Engineer: What surface of the target does the binder cover?

Analyst: A largely nonpolar patch of helix and strand on an ester cyclase from Myxococcaceae, plus an adjoining loop. The 65-residue minibinder meets it mainly with helices 2 and 3. All structures, and all verdicts on whether binding rises, falls or holds, are computed rather than measured.

Engineer: The target sequence is: MATLDNAAVIREFYRAFNEKDLDLVRTVMHADAIVQSIPFDETEKLIDHCESWATALPDGKVDVTNLIVQGDRVVAEITGRGTHEGPFKGPGDVTIPPSNRAIEIRLIEVFELRDGKIAEMRQYYDALSFMTQLGIGARPGLAREAEASRPDARH

The starting binder is: MTREEIWERMEEAYEEALEENDDPDILEYAETNYKLAETMYKRGLSKDMMQTLADDFIEDFLGRR

A model of the two together, with the target as the first chain:
Amino acid sequence: MATLDNAAVIREFYRAFNEKDLDLVRTVMHADAIVQSIPFDETEKLIDHCESWATALPDGKVDVTNLIVQGDRVVAEITGRGTHEGPFKGPGDVTIPPSNRAIEIRLIEVFELRDGKIAEMRQYYDALSFMTQLGIGARPGLAREAEASRPDARH
Amino acid sequence: MTREEIWERMEEAYEEALEENDDPDILEYAETNYKLAETMYKRGLSKDMMQTLADDFIEDFLGRR
């Protein structure tokens, strides 16, 4: 029987996530797979990360714009989009209340595979853009206005 | 400001929030931002990341004219 190549495994990972089929997402990773968010220096189980994003952005989707494969490493250029309608598990296990803001985050995700399944993932992205779009630090409860049109709390 | 100065102002703002408020939603907001700032500070994350978190939080509780 043929097995999926590493690029196909990663495309299946994103497809399953976009369908919110977390049982299927589990099938393409090792049970102990980890993810590291480089900008926040945060490490957690990859499946917990996927569950947190699916909860935070029920309409969330990832668009893959490029994949680069070399052996057991796959590098994905992606754009994640969605509306922050659910609670989000942030750095240090802090729960971030939903902001109802639309977000669009461009990321590089580096996957290390072992035996055709994801063993590790590392995320690289613009943390300041991420925080600003989510309205981290802003008062809870309502979508934060666009940064250029934000009511200026400076006065 | 330095990372240490931002953290000190976050601590001060959190203390003020606790003194001024009984509203559970405001206290949750204050605690959430305080814990996020503490996490960023202890991990050695950049002052720009801390400042992005801190600007609105400090203004909300320490007040600026």

The first step edits the binder with Y29->M/K35->Q/L45->I. How does it fare?

Analyst: It ranks better, and all three edits carry forward. On helix 2, Y29 lies along target G137 to P140 and hydrogen-bonds to the G137 backbone. M29 gives up that bond and touches target P97, I136 and P140, nonpolar partners that plausibly suit methionine. Q35 keeps the contact with target V94, and I45, in a loop, the one with target F40.

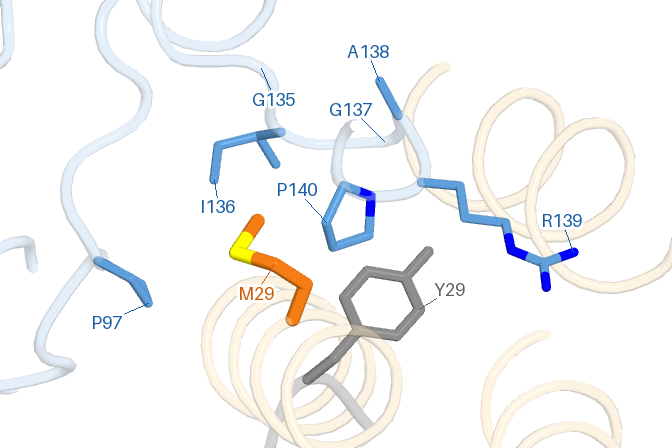
Y29->M near target P97, I136 and P140, with the old side chain gray, the new one orange and target residues blue. Dashes in these pictures mark polar contacts in a single prediction; a bond that most other predictions lack is treated as absent in the text.

Engineer: What about D25->I/T32->N/D60->Q?

Analyst: Predicted binding is greatly reduced, with no reliable placement of the binder. Beforehand, T32 rests on target I96 and P97, and D60 bonds to the backbone of target R139. Disturbing either could matter, while D25 only grazes the target.

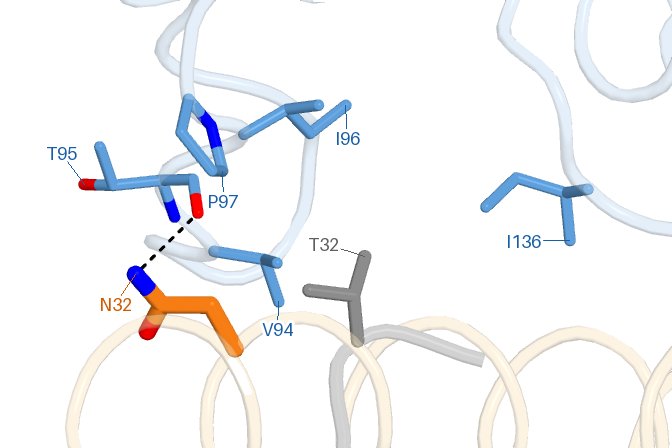
T32->N beside target I96 and P97.

Engineer: And I26->V/T39->V, both on helix 2?

Analyst: That ranks better and becomes the best design so far. The partners stay the same: target R139 for position 26 and target P91 for 39. Replacing threonine's hydroxyl with a methyl may suit the proline ring, though neither edit is tested alone.

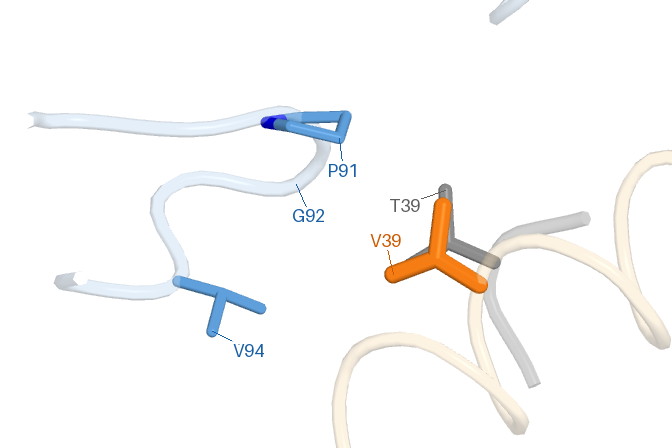
T39->V beside target P91, G92 and V94.

Engineer: What does E20->D/E28->Q/N33->I do?

Analyst: It ranks far worse. I33 still touches target G137, but its side chain cannot make asparagine's hydrogen bond to that backbone. This seems the likeliest cost, since Q28 stays on target P97 and position 20 is off the interface.

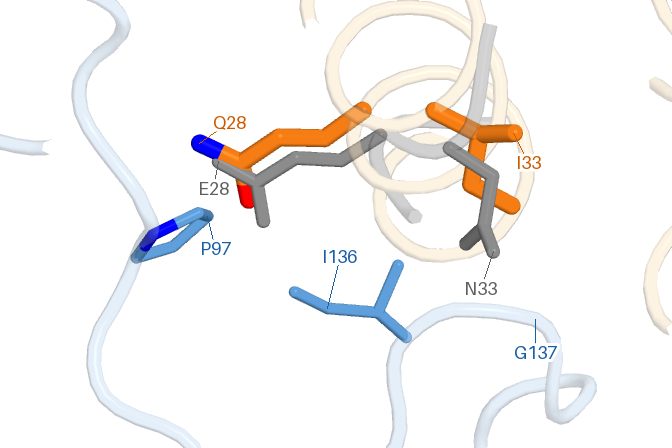
N33->I and E28->Q with target P97, I136 and G137.

Engineer: How does L36->Y/D60->A/G63->A compare?

Analyst: Far worse, and the binding pose is uncertain. L36 normally nestles among target P91, V94, I96 and I136, where tyrosine may be too bulky. Alanine also removes the group with which D60 bonds to target R139. G63 has no lasting contact to lose.

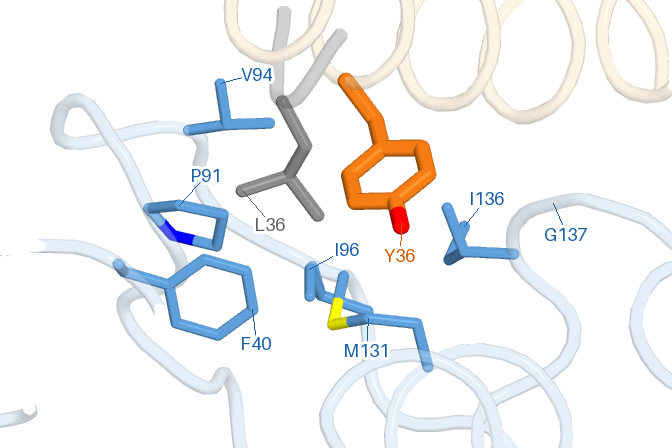
L36->Y amid target P91, V94, I96 and I136.

Engineer: Next is D25->L/V26->L/L36->R.

Analyst: Predicted binding is sharply reduced, and no dependable complex emerges. Arginine would bring a charge into L36's nonpolar site, a plausible penalty. The other edits, next to target P140 and R139, may contribute.

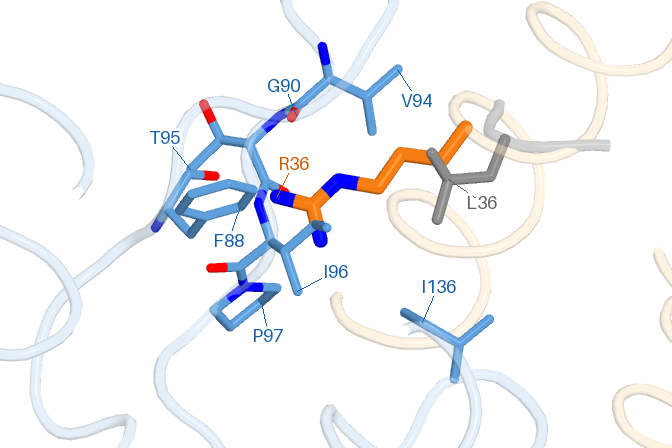
L36->R laid onto the earlier design's pose, near target V94, I96 and I136.

Engineer: What happens with M49->Q/F61->D on helix 3?

Analyst: The design ranks far worse and cannot be placed with confidence. M49 covers target F40, A127 and L128, while F61 lies against target A138 to P140. A polar amide and a short acid probably replace that hydrophobic packing poorly.

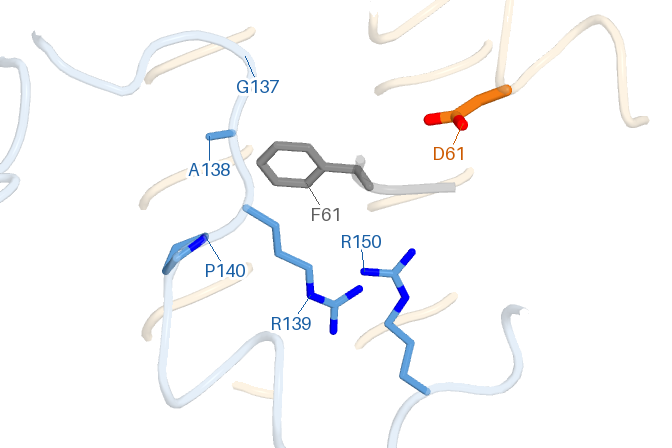
F61->D laid onto the earlier design's pose, near target A138, R139 and P140.

Engineer: And N33->T/M49->Y/G63->H?

Analyst: It ranks worse. T33 preserves the hydrogen bond to target G137, and H63 has no steady partner. Y49, however, keeps target A127 while losing F40 and L128, suggesting that a rigid ring fits there less well than flexible methionine.

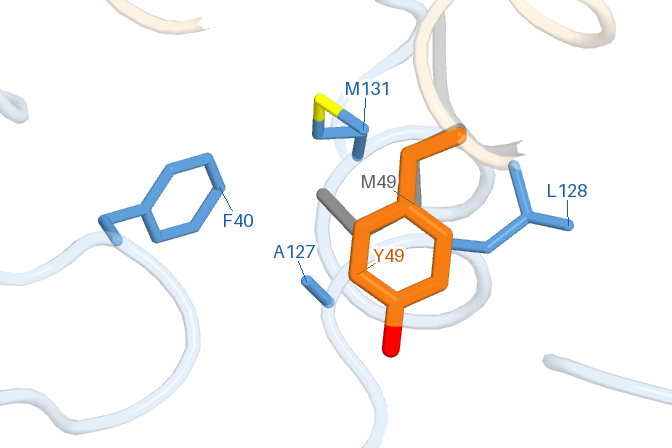
M49->Y with target F40, A127, L128 and M131.

Engineer: Where does V26->G/F57->Y rank?

Analyst: Far worse, without a trustworthy pose. Glycine removes the side chain resting on target R139 and may loosen helix 2. F57 only brushes target G137, so contacts say little about its added hydroxyl.

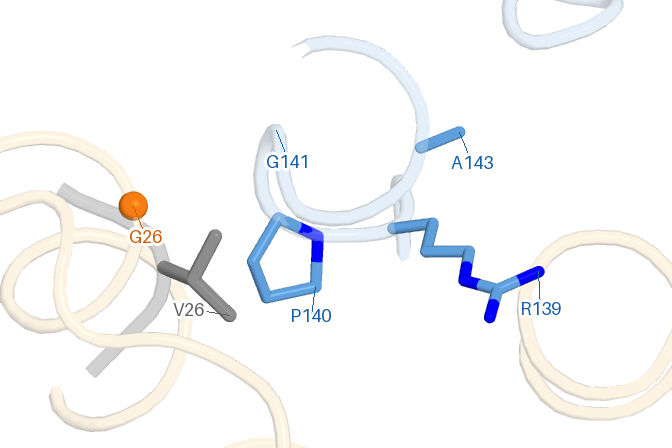
V26->G near target R139 and P140.

Engineer: What comes of M29->D/M49->A/T52->Y?

Analyst: Much reduced predicted binding, and no settled complex. Aspartate puts a charge where M29 meets target P97, I136 and P140. Alanine shortens M49's reach toward target F40, and tyrosine could crowd T52's partner, target L128. Any of these might be responsible.

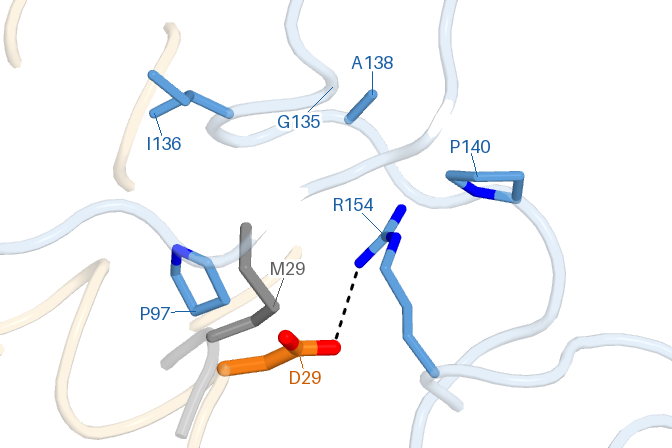
M29->D near target P97, I136 and P140.

Engineer: How about E28->Q/N33->M/F61->Y?

Analyst: That ranks far worse, and the binder shifts. Q28 stays on target P97, but M33 trades the bond to target G137 for contact with I136. Y61 gains backbone hydrogen bonds with target G137 and R139, yet both it and M29 lose target P140. The new bonds apparently fail to offset the losses.

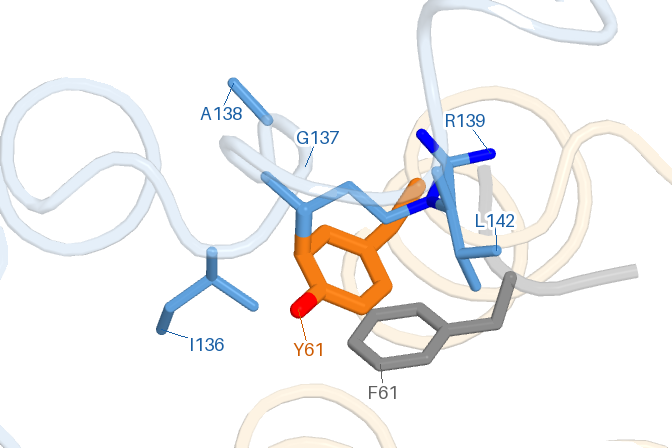
F61->Y near target G137 to R139, with the old binder laid onto the new pose.

Engineer: The next step is D23->V/Q35->M/D56->H.

Analyst: It ranks far worse, leaving the pose in doubt. Before the edits, Q35 touches target V94, D56 touches target G137, and D23 sits in a loop without a steady partner. Histidine might crowd the target's backbone, but the contacts don't settle the cause.

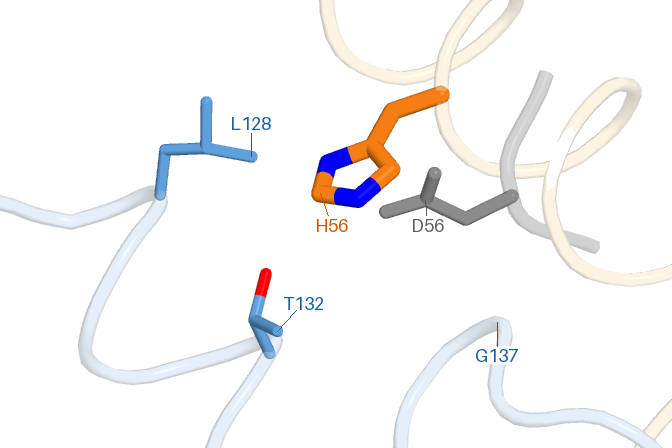
D56->H with target L128, T132 and G137.

Engineer: What about D22->N/F61->L/R64->M?

Analyst: Predicted binding is strongly reduced. L61 merely skims target R139, where phenylalanine spans A138 to P140. The binder shifts, and its N21 and V26 lose R139. Positions 22 and 64 make no stable contact, so the missing ring is the main suspect.

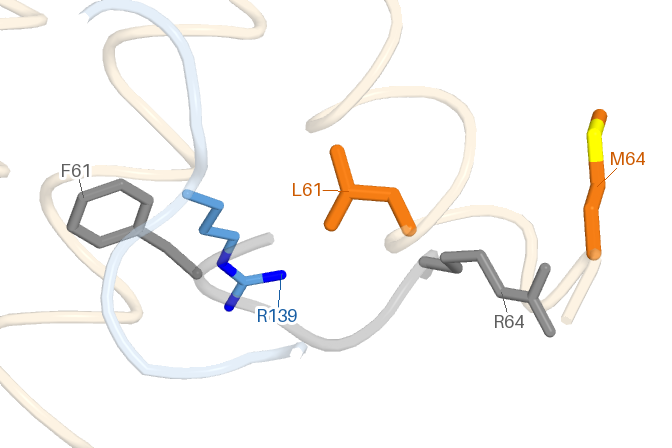
F61->L and R64->M near target R139, with the old binder laid onto the new pose.

Engineer: And D23->A/F61->Y?

Analyst: Far worse, with no convincing placement. D23 is off the interface, which hints that even an added hydroxyl upsets F61's fit against target A138 to P140. An effect of A23 on the binder's own loop remains possible.

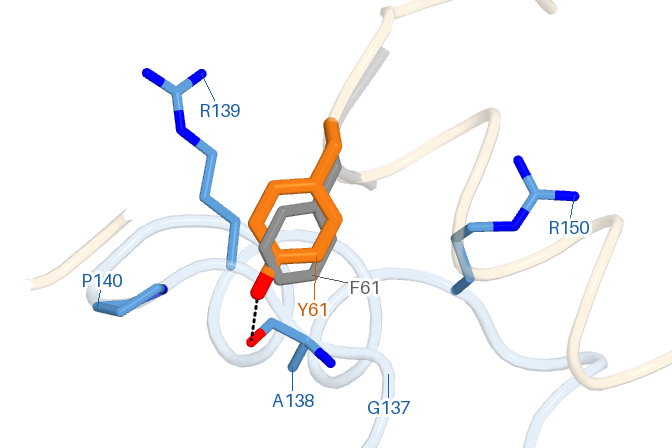
F61->Y beside target A138, R139 and P140.

Engineer: How does D23->N/L53->F/D60->A do?

Analyst: It ranks worse. F53 settles on target M131 and I136, closer contact than leucine makes, but A60 loses the bond to the backbone of target R139. Binder R43 also loses its bond to target D41, and N23 stays clear of the target. The lost bonds may outweigh the extra packing.

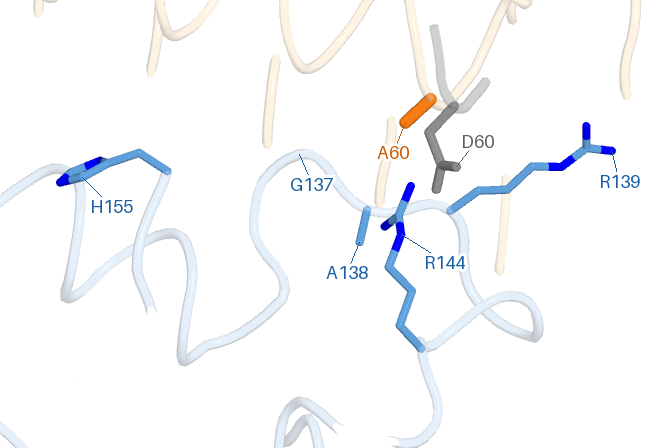
D60->A near target G137, A138 and R139.

Engineer: What does T32->V/A37->V/D60->N give?

Analyst: Improved predicted binding, so this is now the best design so far. Position 60 switches its hydrogen bond from the backbone of target R139 to that of G137, perhaps because asparagine can donate as well as accept. V32 keeps target P97 but leaves I96, and V37 has no steady target contact. The credit can't be divided among them.

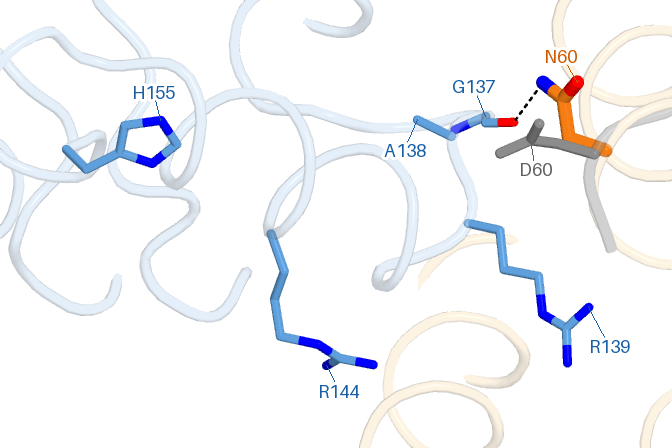
D60->N near target G137, A138 and R139.

Engineer: And L36->I/L53->Y/F61->Q?

Analyst: The design ranks far worse. I36 keeps target V94 and I136 but loses P91. Y53 hardly reaches the target, whereas leucine rests on its L128 and I136, and Q61 lets go of target A138 to P140. Packing thins at all three sites, which likely explains the drop.

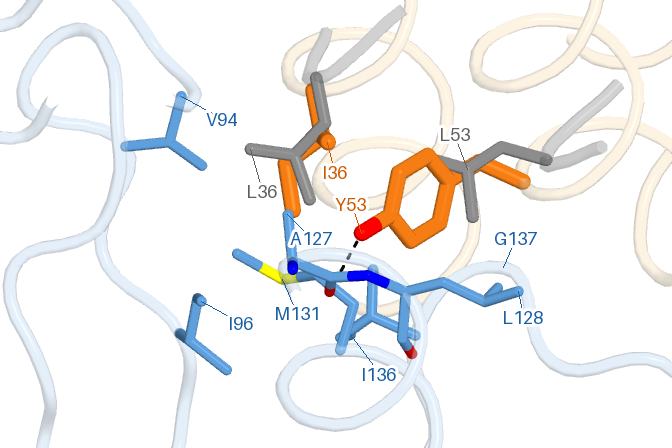
L36->I and L53->Y with target V94, L128, M131 and I136.

Engineer: Which design is best overall?

Analyst: The one carrying I26->V/Y29->M/T32->V/K35->Q/A37->V/T39->V/L45->I/D60->N. It ranks far better than the start, with a confidently predicted interface.

Its sequence is: MTREEIWERMEEAYEEALEENDDPDVLEMAEVNYQLVEVMYKRGISKDMMQTLADDFIENFLGRR

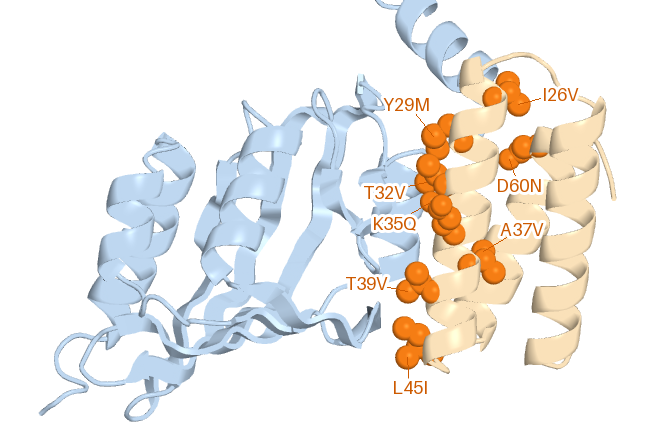
The final complex, with the target pale blue, the binder pale orange and side chains that differ from the start as orange spheres.

Engineer: So what does this target want from a binder?

Analyst: The edits come in groups, so preferences at single positions are inferences. The predictions favor moderately sized nonpolar side chains over the hydrophobic patch. On helix 2, M29 and V32 meet target P97, L36 meets target P91, V94 and I136, and V39 shares P91. Further along, binder I45, M49 and L53 together cover target F40, A127, L128 and I136, with a salt bridge from binder R43 to target E42 alongside.

Along target G137 to P140, the predictions favor compact hydrogen-bonding groups beside close packing. Binder N33 and N60 both bond to the G137 backbone and binder N21 to R139, while V26 and the unmodified ring of F61 lie against target R139 and P140.

Designs rank worse when they include a charge at binder position 29 or 36, a differently shaped residue at 36, a side chain at 33 that loses the hydrogen bond, glycine at 26, an aromatic ring at 53, or any of the replacements tried for M49 and F61. New contacts alone are a poor guide: the predictions favor keeping the hydrophobic patch and the loop engaged together.